# Exploring an antibody interface with ThiamineS protein

The target is the bacterial ThiamineS protein: MDVLIPTPLHSYTGSPRVQAHGETLSGLLDDLDRQFPGIRFRIVDEQNRMRPNMRCFVNNAAVFDLGLPLKESDEVVIVQALSGG

The starting antibody Fv, numbered sequentially along each chain, is: VH: EVKLVESGGGLVQPGGSLKLSCATSGFTFSNFHMYWVRQNSEKRLEWVAFIDFEGVQKFYADIVKGRFTISRDNAKNTLYLQMSRLKSEDTAMYYCTRGHERKDPDIPLSLVFADWGQGTLVTVSA VL: DIQMTQTTSSLSASLGDRVTISCRASQDIKDDLNWYQQKPDGTVKLLIFYNDELNSGVPSRFSGSGSGTDYSLTISNLEQEDIATYFCQQDYMLNLTFGGGTKLEIL

The predicted pose of the binder on its target:
């Protein structure tokens, strides 16, 4: 499925758009980390909670639960704020 | 003092084009996501576009997709909206808005219009 | 898209009153609800974000509440400068959408 990567994480991916797979949002983030080591920790903390400066949308709807089931037809968008906004 | 000053509005025929500008000062422009919001003659507010702080990630309201392009020049502290194939329903006051300055790291990121300019009027009329 | 409905388009109250402005979402928006004030001169300010977080510089007589689909802005001890139109806006789903506004007049 398509994953849109926020600009500060392009140092990991080299691209604003990547392909990744997972049965849940957590599994998708595991797949991203397998491809781009270290990227999962930038998005979620050690307790598997979305970092507050991150907003994830699946098919345009906000998601905070990493257990959300995903389909290959889904579109995932990750937005990141800097400390100022 | 945060300042947002829109310009470039005017009267245009259907199918025409305009480019709006928003000159900013009083904050570090490159640290903030920016938006365009419009208000029509019925006073309804509509989000138009989002651009991230580096100008790479962009989102558009469905009603303007493919016709409008948001951009920014961080060296000039300026936000832009290129409008093409304008329709009568695009007639509105167009506001430049800045995202929220986050002070509490524990509150989830909100997509809000924290600071607003005074707007620039676009009239699309035959 | 998520439709935001403010069923009261206009309301009147007296100085010192407590007023409540309602906003309903067409689906659960999980506290992703924000409130704005537009003065008669067109000036717009963010009042409340994330349902109940007061924006910096906003008087404490403004408060937000609600959950799920039903949200409210409360203004206690109404003052003359509170003459304005109040809009809710959701950021749960793209497109970001606003309610139709509630115009507050002071008798």

All structures and binding effects here are computed estimates that still need experimental confirmation.

## 1. Light M93R

Should light M93R be considered a gain-of-binding mutant?

Prediction: No, it loses a great deal of binding. Light M93, in CDR-L3, rests against target N60 and A61. With arginine there, the complex cannot be modelled reliably, so no contacts explain the loss. This spot may suit an uncharged side chain better. The starting design remains the template, the sequence on which the next mutant is built.

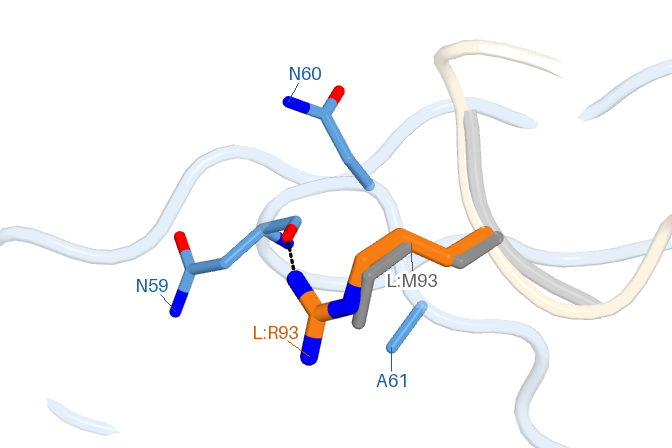
Light M93R near target N59, N60 and A61, with the old side chain gray, the new one orange and target residues blue. Each close-up shows one of several predicted models, with close polar atoms joined by dashes; the text goes by what most predictions agree on, which may be fewer bonds.

## 2. Heavy E54M and V56G

Do heavy E54M and V56G together sacrifice binding strength?

Prediction: No, strength improves. In CDR-H2, heavy E54 touches target T7, while methionine also reaches target P8. Heavy V56 only grazes the target, but the glycine replacing it hydrogen-bonds to target T7 through its backbone. Heavy D52 gains a bond to that threonine's backbone too.

A nonpolar partner for proline and a more flexible loop could both help, though their effects cannot be separated. This mutant becomes the template.

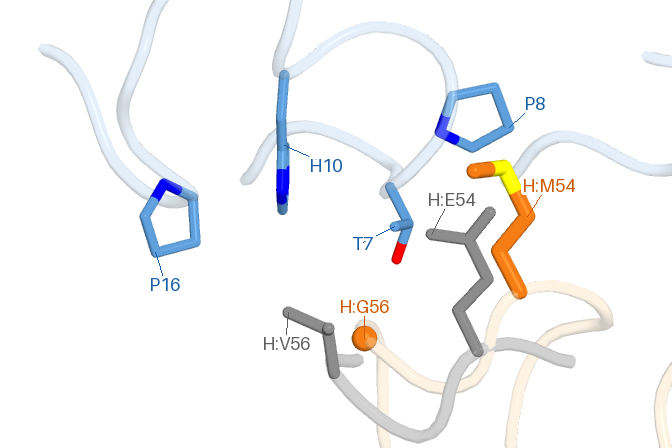
Heavy E54M and V56G with target T7, P8, H10 and P16.

## 3. Light D91L

Hypothetically, would light D91L make this antibody worse or better at binding?

Prediction: Much worse. Light D91, in CDR-L3, holds target R55 through a salt bridge and a backbone hydrogen bond. Leucine keeps neither, probably leaving the arginine's charge poorly compensated, and some heavy-chain packing also disappears. The template stays.

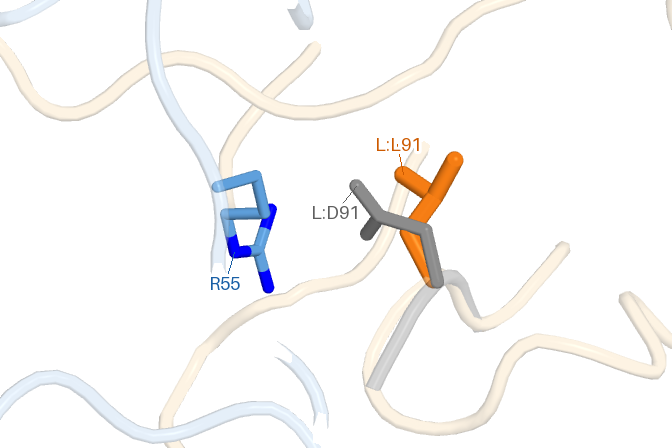
Light D91L beside target R55.

## 4. Heavy Q57V and light D91A

Does combining heavy Q57V with light D91A give a gain-of-binding mutant?

Prediction: No, binding falls sharply. Heavy Q57 touches target P6 and hydrogen-bonds to target T7 and the I78 backbone, whereas valine merely leans on target L4. Heavy D52 also loses its bonds to target T7. Light A91 keeps the backbone bond to target R55 but cannot form a salt bridge. Either mutation could be responsible, and neither is kept.

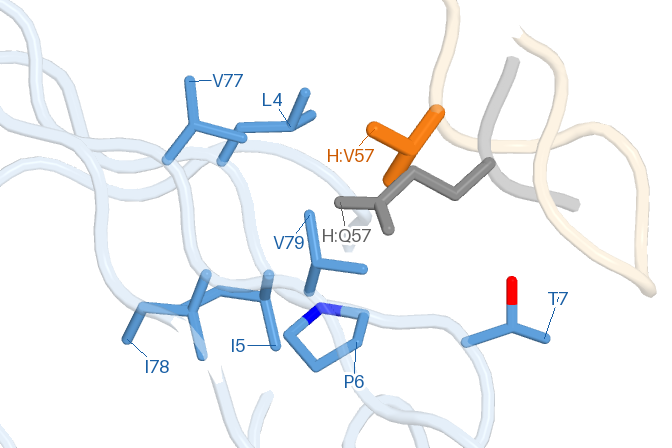
Heavy Q57V among target L4, P6, T7 and I78.

## 5. Heavy N31H

Does heavy N31H sacrifice binding strength?

Prediction: No, it strengthens binding. Asparagine and histidine both lie against target L82 from this CDR-H1 position. The broader ring may cover the leucine better, but the unchanged contacts do not explain the gain. Heavy N31H joins the template.

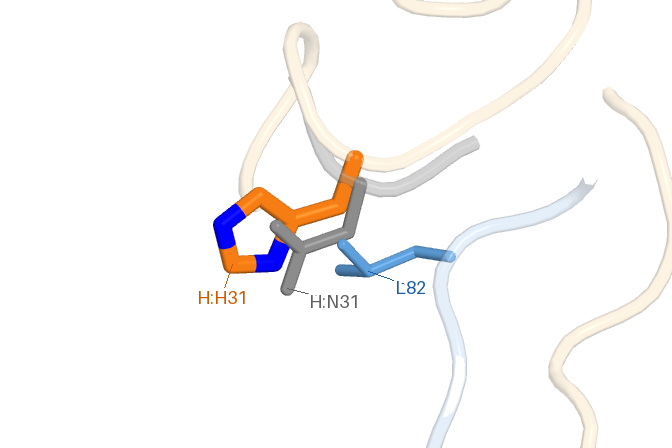
Heavy N31H beside target L82.

## 6. Heavy L109V

Would heavy L109V be expected to worsen binding or improve it?

Prediction: Binding worsens. Heavy L109, in CDR-H3, nestles against target N53, R55 and A81, while its backbone hydrogen-bonds to target P52 and R55. Valine preserves all of this except the bond to the target P52 backbone. Branching close to the main chain may make that geometry harder to reach. The template keeps leucine.

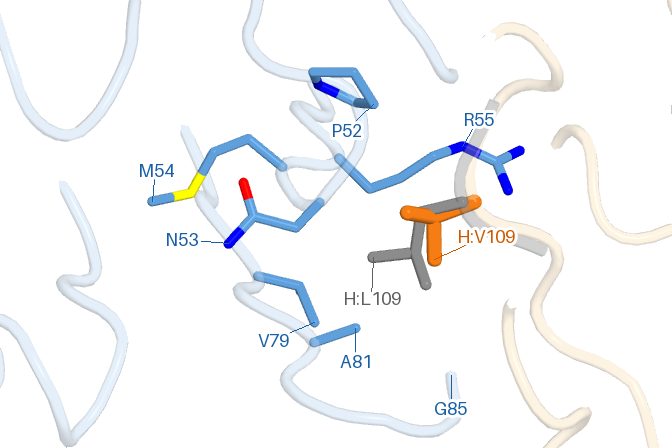
Heavy L109V among target P52, N53, R55 and A81.

## 7. Heavy L109M and L111P

Should the pairing of heavy L109M and L111P count as a gain of binding?

Prediction: No, it is a large loss. In the template, heavy L109 sits against target N53, R55 and A81, and heavy L111 meets target F57. The mutant has no dependable placement on the target, so its contacts are unknown. Proline could distort CDR-H3 by restricting its backbone, but methionine may contribute too. Both mutations are dropped.

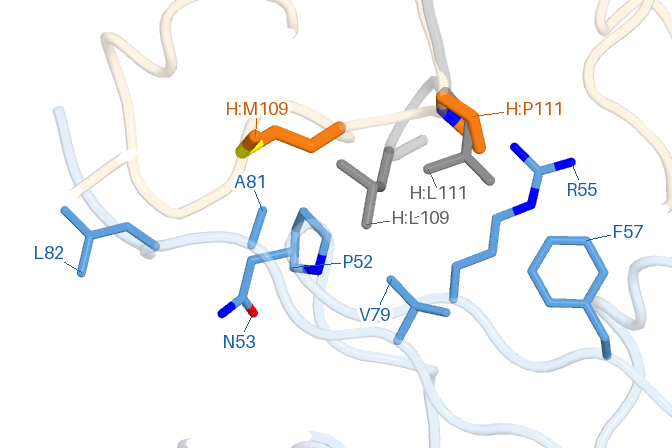
Heavy L109M and L111P, laid onto the template's pose, near target P52, N53, R55, F57 and A81.

## 8. Heavy H33L

Does heavy H33L come at the cost of binding strength?

Prediction: Yes, strength is sacrificed. Heavy H33, in CDR-H1, hydrogen-bonds to the target Q80 backbone and touches target A81. Leucine's side chain cannot make that bond and hardly reaches the target, and some CDR-H2 bonds to target T7 vanish as well. New packing between heavy F32 and target G84 and G85 apparently does not compensate. Histidine stays.

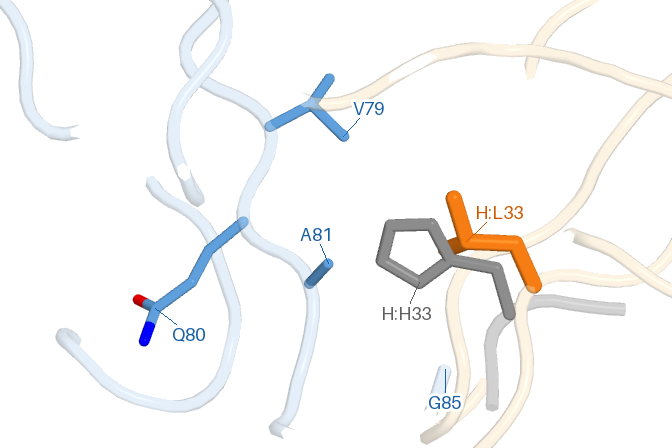
Heavy H33L near target V79, Q80, A81 and G85.

## 9. Heavy G55L and F59I

Hypothetically, would heavy G55L with F59I make a worse binder or a better one?

Prediction: A far worse one. Heavy position 55 only brushes target T7, whether glycine or leucine. Heavy F59 covers target V77 and V79, a hydrophobic strand surface that isoleucine scarcely touches. Lost packing is a plausible cause, although replacing glycine could also strain CDR-H2. The template is unchanged.

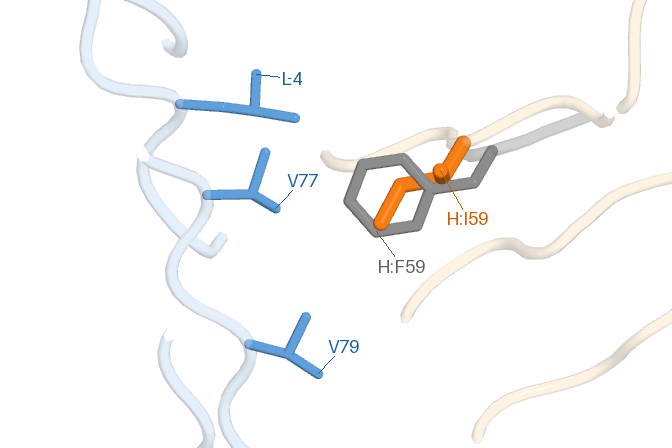
Heavy F59I facing target L4, V77 and V79.

## 10. Heavy D52L

Is heavy D52L likely to be a gain-of-binding mutation?

Prediction: No, binding drops steeply. Heavy D52, in CDR-H2, hydrogen-bonds to the side chain and backbone of target T7. The mutant yields no trustworthy bound structure, but leucine's lack of side-chain hydrogen-bond acceptors is a likely reason for the loss. Aspartate is retained.

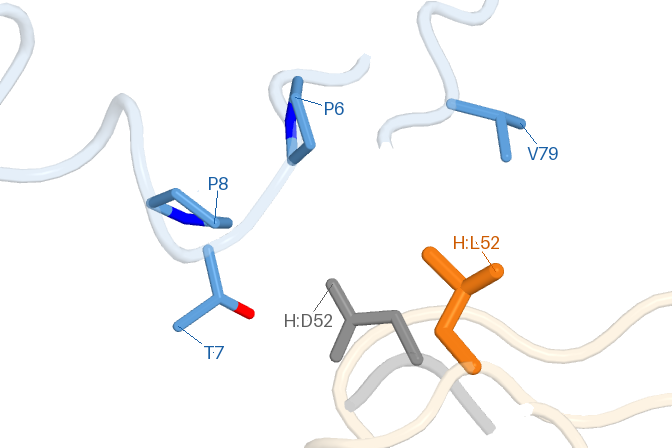
Heavy D52L near target P6, T7, P8 and V79.

## 11. Heavy D52Q

Does heavy D52Q sacrifice binding strength?

Prediction: Yes, and by a wide margin. Glutamine still bonds to target T7 but misses its backbone, and heavy Q57 loses its own bond to that threonine. Together with the leucine mutant, this suggests that polarity alone is insufficient and that aspartate's short reach or charge matters. The template again keeps heavy D52.

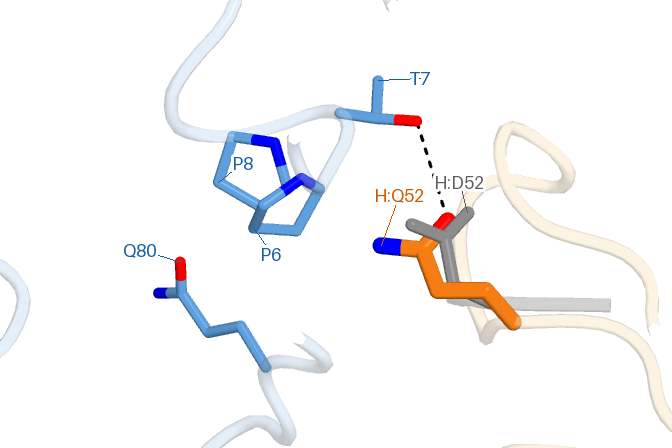
Heavy D52Q near target P6, T7, P8 and Q80.

## 12. Light D32L

Would light D32L be expected to make the antibody worse or better at binding?

Prediction: Better. Light D32, in CDR-L1, forms a salt bridge with target R55. Leucine gives that up to lie against target F64, and heavy L109 gains contact with target M54.

Because light D91 still pairs with the arginine, hydrophobic contact with the phenyl ring may be worth more here than another negative charge. Light D32L enters the template.

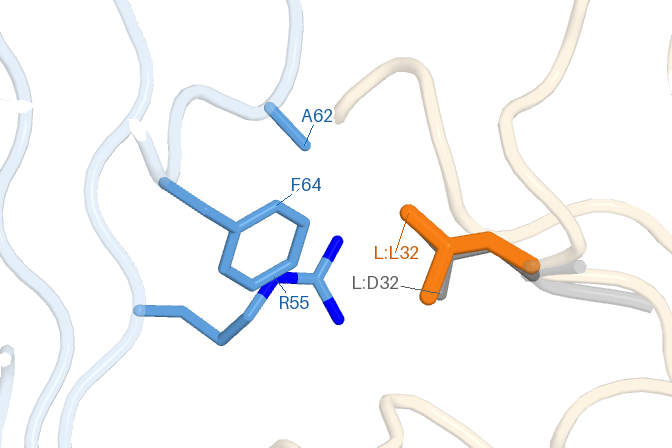
Light D32L with target R55, A62 and F64.

## 13. Light Y92G

Should light Y92G be considered a gain-of-binding mutant?

Prediction: No, the effect is roughly neutral. Light Y92, in CDR-L3, rests on target A61 and A62 and shares a backbone hydrogen bond with the latter. Glycine loses the packing but keeps the bond, which suggests that the main chain does the important work here. The template retains tyrosine.

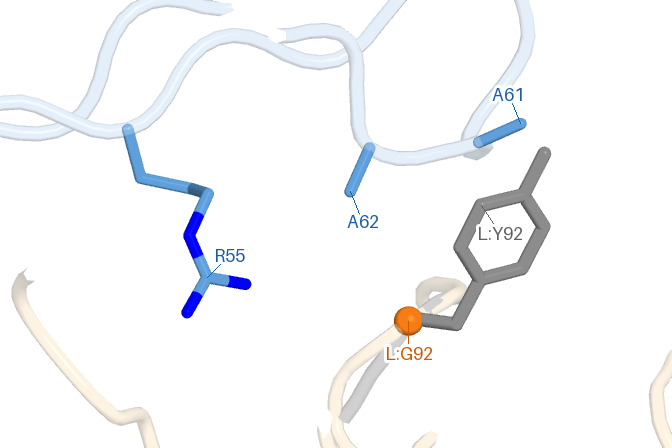
Light Y92G beside target R55, A61 and A62.

## 14. Heavy R102W and L109E

Do heavy R102W and L109E together give up binding strength?

Prediction: No, strength is about preserved. In CDR-H3, heavy R102 contacts target P52 and N53 and bonds to the proline's backbone, whereas tryptophan makes only glancing contact. Heavy E109 keeps leucine's backbone bonds to target P52 and R55 and most of its packing.

Unlike valine, glutamate is unbranched next to the backbone, so loop geometry may matter more than hydrophobicity at this position. The mutations could also offset each other. Neither is carried forward.

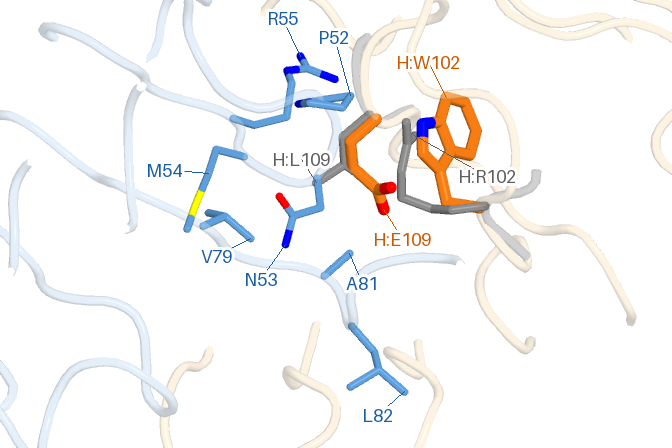
Heavy R102W and L109E among target P52, N53, M54, R55 and A81.

## 15. Heavy F59Y and L111P

Hypothetically, would heavy F59Y with L111P leave binding worse or better?

Prediction: Much worse. Tyrosine keeps the contact of heavy F59 with target V77 and adds target L4. Proline loses the contact of heavy L111 with target F57, and nearby heavy L109 loses its backbone bond to target P52. Proline is the likelier cause, since both mutants containing it fare badly, but it is never tested alone. The template stands.

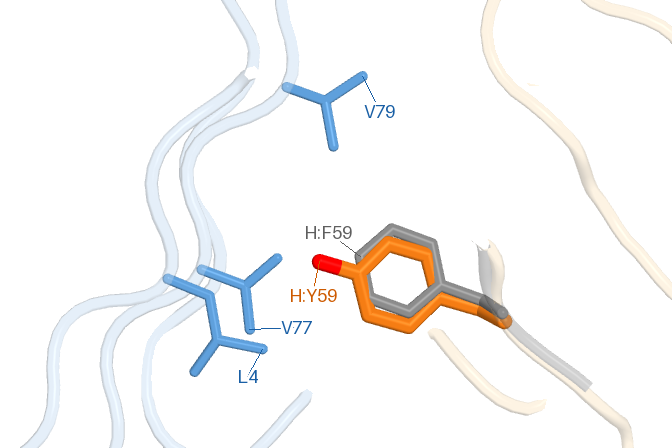
Heavy F59Y facing target L4, V77 and V79.

## What the target wants from a binder

The best design carries heavy N31H, E54M and V56G with light D32L. Its interface is modelled with confidence, and it is predicted to bind far better than the starting antibody.

Its sequence is: VH: EVKLVESGGGLVQPGGSLKLSCATSGFTFSHFHMYWVRQNSEKRLEWVAFIDFMGGQKFYADIVKGRFTISRDNAKNTLYLQMSRLKSEDTAMYYCTRGHERKDPDIPLSLVFADWGQGTLVTVSA VL: DIQMTQTTSSLSASLGDRVTISCRASQDIKDLLNWYQQKPDGTVKLLIFYNDELNSGVPSRFSGSGSGTDYSLTISNLEQEDIATYFCQQDYMLNLTFGGGTKLEIL

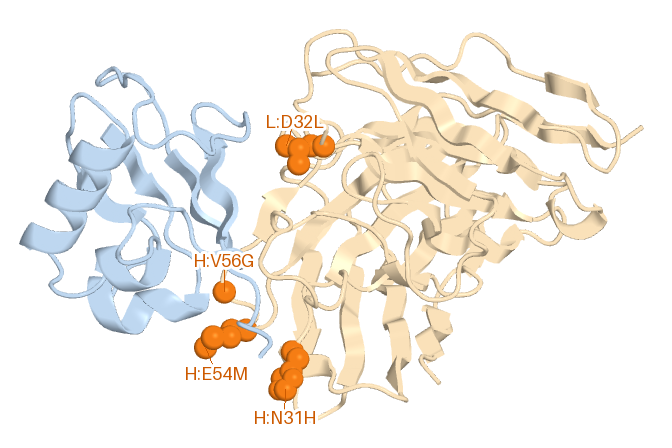
The final complex, with the target pale blue, the binder pale orange and side chains that differ from the start as orange spheres.

The predictions favor precisely placed polar side chains: aspartate at heavy 52 for target T7, histidine at heavy 33 for the target Q80 backbone, and aspartate at light 91 for target R55. Glutamine at heavy 57 probably belongs with them, although it is changed only in a double mutant.

Around these, the predictions favor mostly nonpolar packing: light L32 on target F64, light M93 on target N60 and A61, and heavy H31 on target L82. Paired mutations also support heavy M54 with G56 near target T7 and P8, an aromatic ring at heavy 59 over target V77, and heavy L111 against target F57. At heavy 109 and light 92, the side chain seems freer to vary, provided the backbone hydrogen bonds survive.

The same predictions argue against aliphatic replacements for the polar anchors, glutamine at heavy 52, arginine at light 93, valine at heavy 109 and, probably, proline at heavy 111. Each salt bridge needs its own test: the one from light 91 to target R55 appears important, while the one from light 32 is better traded for hydrophobic contact.